Engineer: An alanine in a loop, ringed by binder side chains, marks this site on bacterial diaminohydroxyphosphoribosylaminopyrimidine deaminase. We begin with a 63-residue minibinder.

Target: MNDDLRWMERCLELAALAAGRTAPNPMVGAVVVRDGVLLAEGFHERAGLAHAEVSALRKLDGRAEGATLYVSLEPCCHHGRTPPCTDALLRAGVRRVVIGMIDPNPLVCGRGVAILRSAGIEVVVGVHERACRELNRVYIAGVAERGALSERATLTS

Starting binder: NEYERLRALFLRIANEPLSDEEMAEVAERIREYLESDDPQVRLAAPYYLLFYQFKMRLRRARQ

Co-folded model of the target and the binder:
Amino acid sequence: MNDDLRWMERCLELAALAAGRTAPNPMVGAVVVRDGVLLAEGFHERAGLAHAEVSALRKLDGRAEGATLYVSLEPCCHHGRTPPCTDALLRAGVRRVVIGMIDPNPLVCGRGVAILRSAGIEVVVGVHERACRELNRVYIAGVAERGALSERATLTS
Amino acid sequence: NEYERLRALFLRIANEPLSDEEMAEVAERIREYLESDDPQVRLAAPYYLLFYQFKMRLRRARQ
């Protein structure tokens, strides 16, 4: 059974719906599944709108006890204009989170995974990772460019 | 509008039980949008072609 692959394929489909509309934000899709049944879907529609995970959970009134959440990019864990997606996942009661790729953003960069695991959630990383990275290659390059400039500035100071 | 017409082609690739030949035909129609005057369309079309390639890899892996 490769149900994780199937559901991550759906996350990629959902993410791509926003192609051309999310920059500078990545394209991200999410689905919530329990007992093999799709409960909700979400994607990040545009910069400034809800992240994919939150969009999906809102359709369930924020409750997904015992469910698996699939998401193409590691959930955010820092406070910005909105509360972190890791907080929403914890409050929802998800049992398991399946992630396509780690977010190379240094503010996240594995911390989202660590937060979820420390709260007792099972986390799987790397499902359809190549496709997830290909979809967001512009975002990834932008993160790498900012990191390289920062490292260069440090060396010259 | 043009963006929604392009998105409809993508949804065929994602959701419809197309033959390999039909998939290739839809992909060729998507390629026509690479030179669109609309910036959102020009940005979206390459991603839909990437997704087409992904779907075809999955289909070949199942054969």
């Amino acid at each position: 059974m490769n149900d994780d692959l199937r559901w991550m394929e759906r996350c990629l489909e959902l993410a791509a719906l926003a192609a051309g509309r999310t920059a500078p934000n990545p394209m991200v899709g999410a689905v919530v599944v329990r007992d093999g049944v799709l409960l909700a879907e979400g994607f990040h529609e545009r910069a400034g709108l809800a992240h994919a995970e939150v969009s999906a959970l809102r359709k369930l009134d924020g409750r997904a006890e015992g469910a698996t959440l699939y998401v193409s990019l590691e959930p955010c864990c820092h406070h910005g204009r909105t509360p972190p997606c890791t907080d929403a996942l914890l409050r929802a009661g998800v049992r398991r989170v399946v992630i396509g790729m780690i977010d190379p953003n240094p503010l996240v960069c594995g911390r989202g995974v660590a937060i979820l695991r420390s709260a007792g959630i099972e986390v799987v990383v790397g499902v359809h990772e190549r496709a997830c990275r290909e979809l967001n290659r512009v975002y990834i390059a932008g993160v790498a460019e900012r990191g390289a400039l920062s490292e260069r500035a440090t060396l010259t100071s | 509008n043009e963006y929604e017409r392009l998105r409809a082609l993508f949804l065929r690739i994602a959701n419809e039980p197309l033959s390999d030949e039909e998939m290739a035909e839809v992909a060729e129609r998507i390629r026509e949008y690479l030179e669109s005057d609309d910036p959102q369309v020009r940005l979206a079309a390459p991603y839909y072609l990437l997704f087409y390639q992904f779907k075809m890899r999955l289909r070949r892996a199942r054969q």

Analyst: That is the target's Ala19, and the binder's first and third helices meet it and the helices nearby. Every structure and change in binding here is computed, with no measurement to confirm it.

Engineer: Tell me if p.Glu4Ile, in the binder's first helix, compromises binding.

Analyst: No, predicted binding is about the same. Glu4 forms a salt bridge with target Arg21, whereas isoleucine finds no lasting partner. The bridge from binder Lys55 to target Glu13 also goes, so neither seems essential. The starting design remains our reference, the best so far.

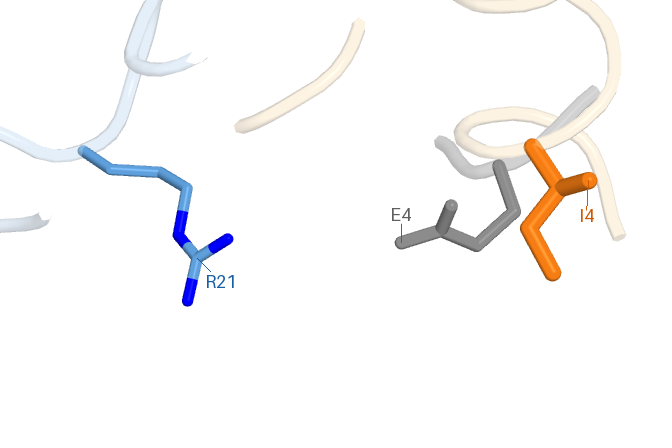
p.Glu4Ile beside target Arg21, with the old side chain gray, the new one orange and the target blue. The close-ups each come from a single predicted structure, whose polar contacts are dashed; some don't hold up in repeat predictions, and the text doesn't count them.

Engineer: Does p.Phe10Tyr, in the same helix, leave affinity intact?

Analyst: Yes, modelled affinity holds about level. Phenylalanine rests against target Glu13, Ala16 and Leu17. Tyrosine keeps the latter two and hydrogen-bonds to the Glu13 backbone, which may merely repay the cost of taking its hydroxyl out of water. Phe10 stays.

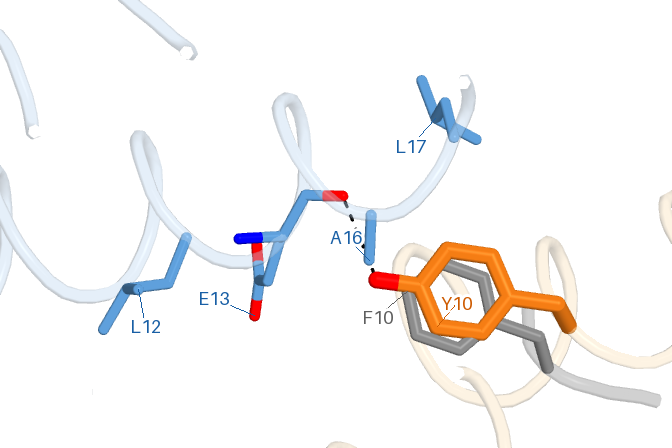
p.Phe10Tyr with target Leu12, Glu13, Ala16 and Leu17.

Engineer: How would binding shift if the third helix took on p.Phe54Ile?

Analyst: It is predicted to strengthen. Phenylalanine touches target Leu12, His128 and Ala131, and isoleucine only Ala131. However, binder Phe51 now reaches target Ala16, and binder Arg57 lies against target Arg130, while binder Glu4 loses its bridge and Phe10 leaves target Glu13. Perhaps the smaller side chain lets the helix settle better. This candidate becomes the reference.

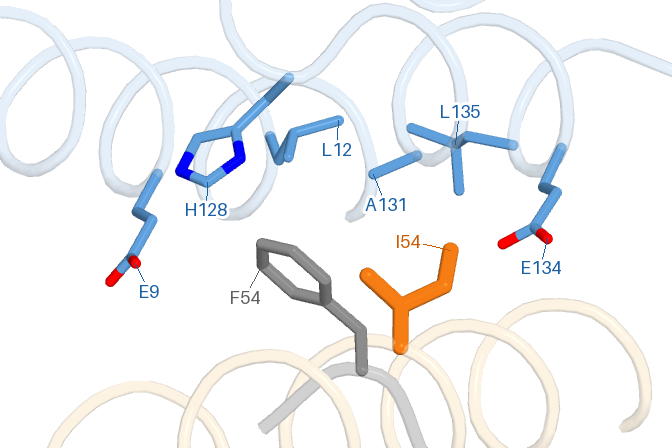
p.Phe54Ile with target Leu12, His128, Ala131 and their neighbours.

Engineer: Tell me if p.Ala44Trp, earlier in that helix, compromises binding.

Analyst: Yes, severely, according to the prediction. Alanine sits against target Ala19, and with tryptophan the binder has no dependable placement. A bulky double ring probably cannot fit so close to the loop.

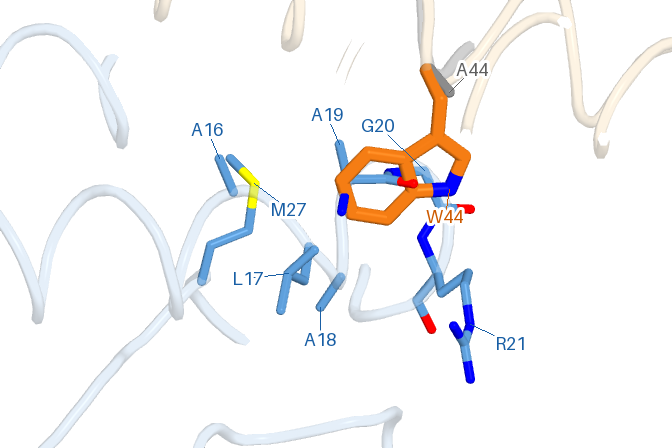
p.Ala44Trp laid onto the earlier design's pose, near target Ala19, Gly20 and Arg21.

Engineer: Does p.Tyr48Arg, one turn along, leave affinity intact?

Analyst: No, predicted affinity drops sharply. Tyrosine also covers target Ala19, and the arginine candidate's position on the target is uncertain. I infer that a flexible, charged chain is a poor replacement for a flat ring over a methyl group.

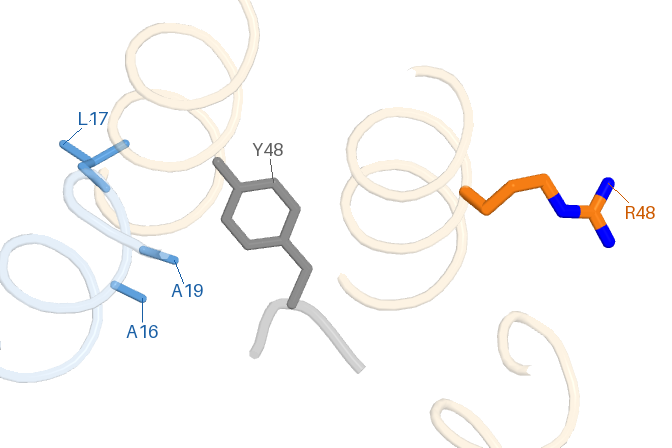
p.Tyr48Arg overlaid on the earlier design's pose, with target Ala16, Leu17 and Ala19.

Engineer: How would binding shift with p.Tyr47Phe next door?

Analyst: It would likely weaken. Both rings touch target Ala19 and Met27, and phenylalanine adds Val138. Binder Leu43 gains target Gly20, but binder Ala44 comes away from Ala19. The hydroxyl may help position the ring, though no hydrogen bond appears that would explain the loss.

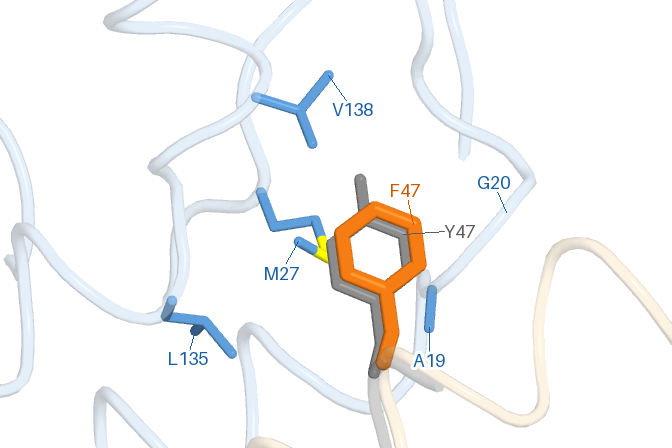
p.Tyr47Phe with target Ala19, Met27 and Val138.

Engineer: Tell me if p.Ala44Leu compromises binding.

Analyst: Yes, computed binding is weaker. Leucine keeps alanine's contact with target Ala19, and binder Tyr3 even gains a hydrogen bond to target Arg21. With leucine costly and tryptophan far more so, space at this position seems tight.

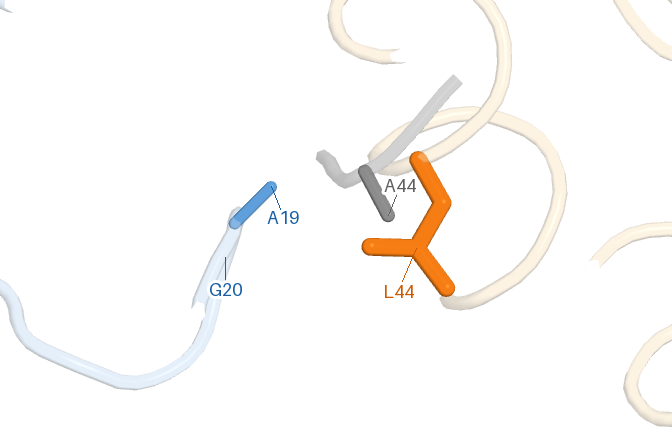
p.Ala44Leu beside target Ala19 and Gly20.

Engineer: Does p.Arg57Tyr, late in the third helix, leave affinity intact?

Analyst: No, affinity is expected to drop. Arginine lies along target Arg130, despite their like charges, and forms a salt bridge with target Glu134. Tyrosine cannot supply that charge pairing, a plausible cause, although this candidate's geometry is too uncertain to interpret.

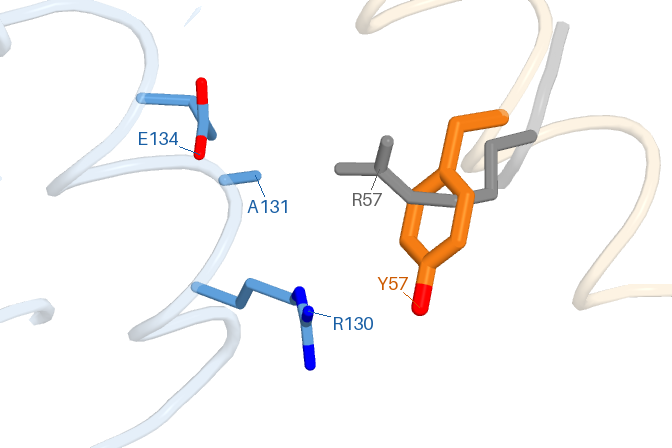
p.Arg57Tyr with target Arg130, Ala131 and Glu134.

Engineer: How would binding shift with the adjacent p.Leu58Ala?

Analyst: It would probably weaken a great deal. Leucine nestles against target Glu9 and His128, and with alanine no convincing arrangement emerges. A methyl group is presumably too short to reach them.

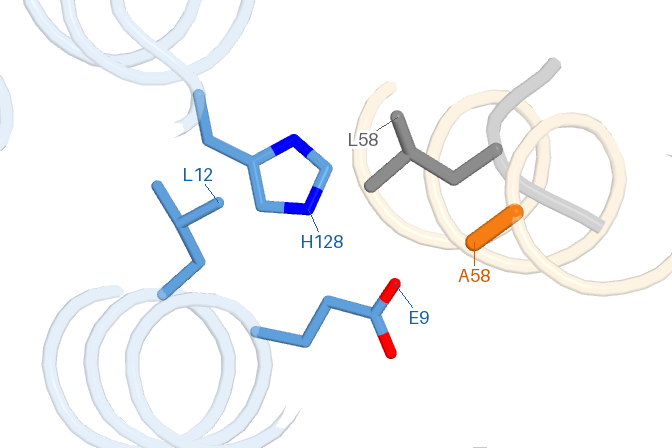
p.Leu58Ala with target Glu9, Leu12 and His128.

Engineer: Tell me if p.Ala14Arg, back in the first helix, compromises binding.

Analyst: Yes, the predicted loss is large. Alanine touches target Glu13, which might seem to invite a positive charge, but the arginine candidate cannot be placed reliably. Target Arg10 is nearby and could repel it, or the long polar chain may fit poorly.

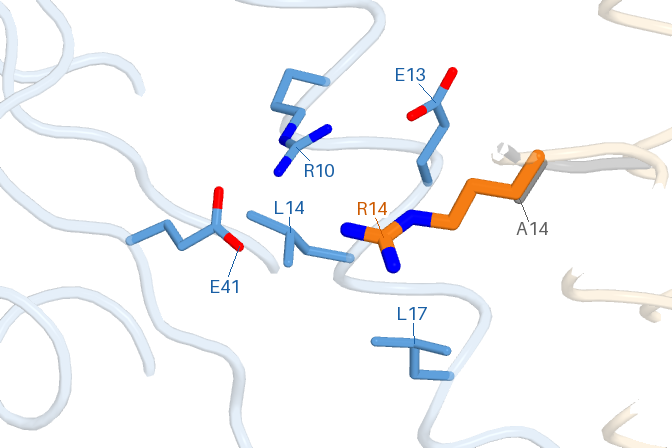
p.Ala14Arg with target Arg10, Glu13, Leu17 and surrounding residues.

Engineer: Does p.Arg57Trp leave affinity intact?

Analyst: No, modelled affinity falls. Tryptophan only grazes target Arg130 and Glu134, where arginine has close contact and a salt bridge, and binder Ala44 loses target Ala19. As with tyrosine, aromatic bulk apparently cannot stand in for charge.

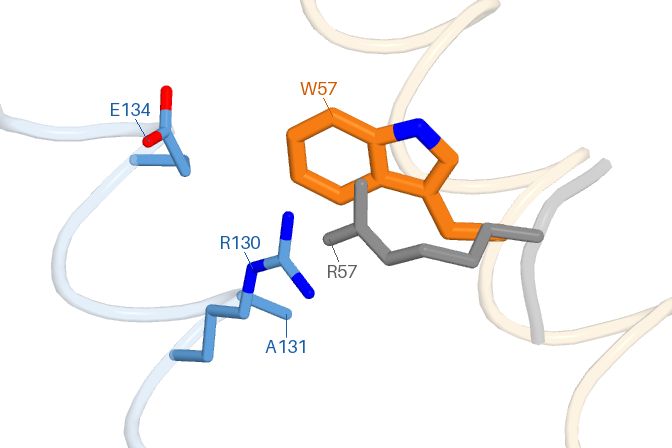
p.Arg57Trp beside target Arg130, Ala131 and Glu134.

Engineer: How would binding shift if the first helix took on p.Arg7Asn?

Analyst: It would likely weaken. Arginine sits near target Arg21, so removing its charge might sound helpful. Yet asparagine merely brushes target Leu17, and a new hydrogen bond from binder Tyr3 to Arg21 does not compensate. Arginine's reach may matter, but these contacts leave the cause open.

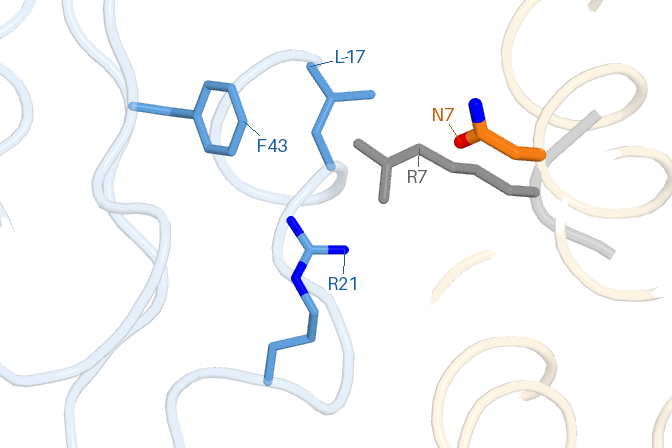
p.Arg7Asn with target Leu17, Arg21 and Phe43.

Engineer: Tell me if p.Leu50Glu, midway along the third helix, compromises binding.

Analyst: Yes, binding is predicted to suffer. Leucine lies against target Glu134 and Leu135, and glutamate trades both for a salt bridge with target Arg137. That probably fails to repay the lost nonpolar cover, especially with negative Glu134 nearby.

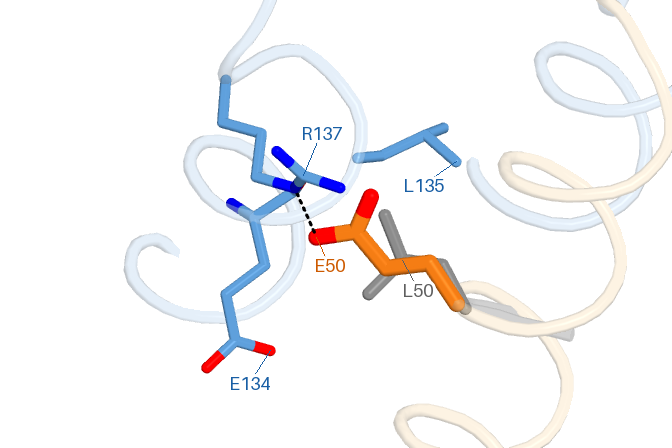
p.Leu50Glu with target Glu134, Leu135 and Arg137.

Engineer: Does p.Ala14Ile leave affinity intact?

Analyst: Predicted affinity actually rises, and by a lot. Alanine touches only target Glu13, while isoleucine adds Leu17, and its backbone hydrogen-bonds to target Arg10. Binder Arg7 also gains Leu17 and binder Lys55 pairs with target Glu9, though binder Ile54 leaves target Ala131. Given the arginine result, the position seems to reward nonpolar bulk specifically. This is the new reference, with Ile14 and Ile54.

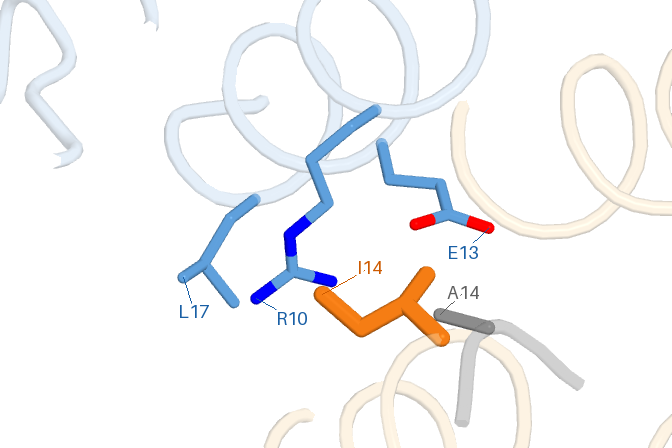
p.Ala14Ile with target Arg10, Glu13 and Leu17.

Engineer: How would binding shift with p.Leu43Tyr, in the third helix?

Analyst: It would probably weaken. Leucine scarcely reaches target Gly20, whereas tyrosine presses on both Ala19 and Gly20. Meanwhile binder Arg7 loses target Leu17, so the added bulk at the loop may disturb the fit elsewhere.

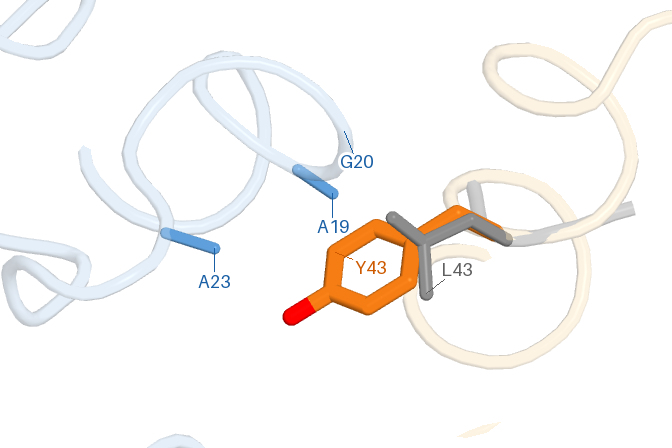
p.Leu43Tyr with target Ala19, Gly20 and Ala23.

Engineer: Tell me if p.Arg57Gly compromises binding.

Analyst: Yes, heavily, in the model. Glycine holds on to neither target Arg130 nor Glu134. The contact between binder Arg7 and target Leu17 goes too, as does the bridge from binder Lys55 to target Glu9. All the replacements here forfeit the positive charge, and glycine may also loosen the helix.

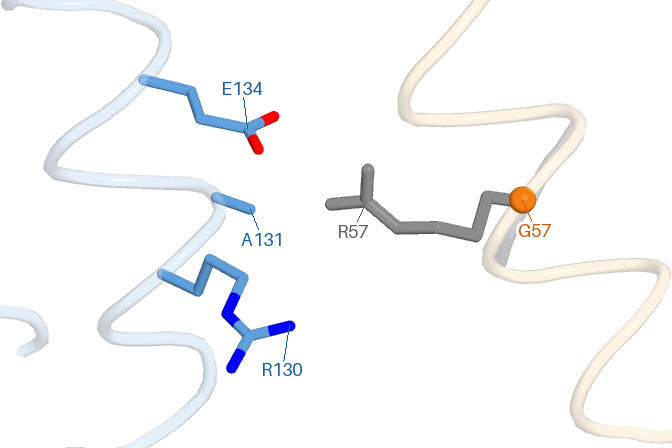
p.Arg57Gly near target Arg130, Ala131 and Glu134.

Engineer: Does p.Phe51Leu, in the middle of that helix, leave affinity intact?

Analyst: Affinity is in fact predicted to increase. Leucine touches the same target residues as phenylalanine: Leu12, Glu13 and Ala16. Binder Ile54 regains target Ala131, and binder Arg7 swaps its packing against target Leu17 for a hydrogen bond to that residue's backbone. The smaller side chain may allow a closer fit. This candidate becomes the reference.

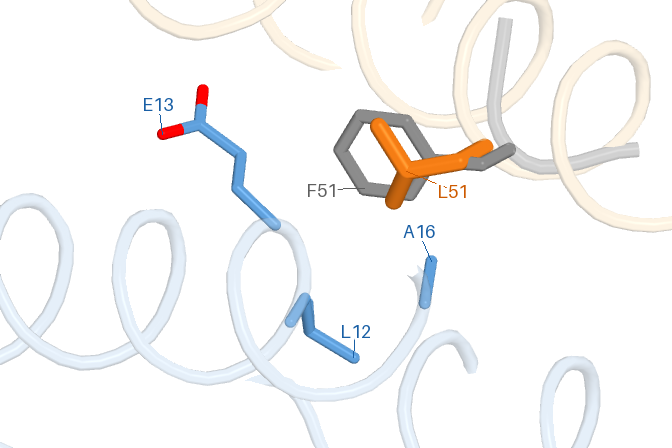
p.Phe51Leu with target Leu12, Glu13 and Ala16.

Engineer: Which design is best overall?

Analyst: That one, carrying p.Ala14Ile, p.Phe51Leu and p.Phe54Ile. It is predicted to bind far better than the starting design, and its interface is modelled with confidence.

Final binder: NEYERLRALFLRIINEPLSDEEMAEVAERIREYLESDDPQVRLAAPYYLLLYQIKMRLRRARQ

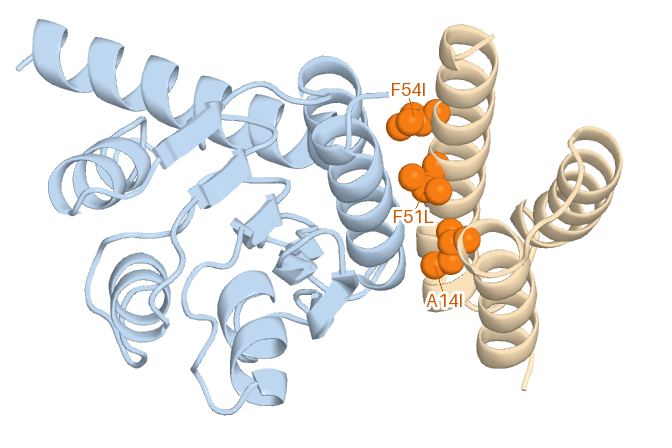
The whole final complex, with the target pale blue, the binder pale orange and the side chains that differ from the start as orange spheres.

Engineer: What does this target want from a binder?

Analyst: The predictions favor nonpolar side chains of well-matched size along the target helix from Leu12 to Leu17. On the binder, that means Ile14 and Leu51, with Phe10 and Leu11 alongside. Farther along, they favor Ile54 against target Ala131, Leu50 against target Leu135, and Leu58 against target Glu9 and His128. Around target Ala19, they prefer a small Ala44 and tyrosines at binder positions 47 and 48.

Among charged residues, they favor binder Arg57 paired with target Glu134, and binder Arg7, which reaches the target's Leu17 backbone. Binder Lys55 and Arg62 bridge to target Glu13 and Glu9, though their worth is not tested directly, and Glu4 appears dispensable.

They argue against extra bulk at binder positions 43 and 44, the charges tried at 14, 48 and 50, and cutting back 7, 57 or 58. At 51 and 54, a compact branched side chain is predicted to serve better than phenylalanine.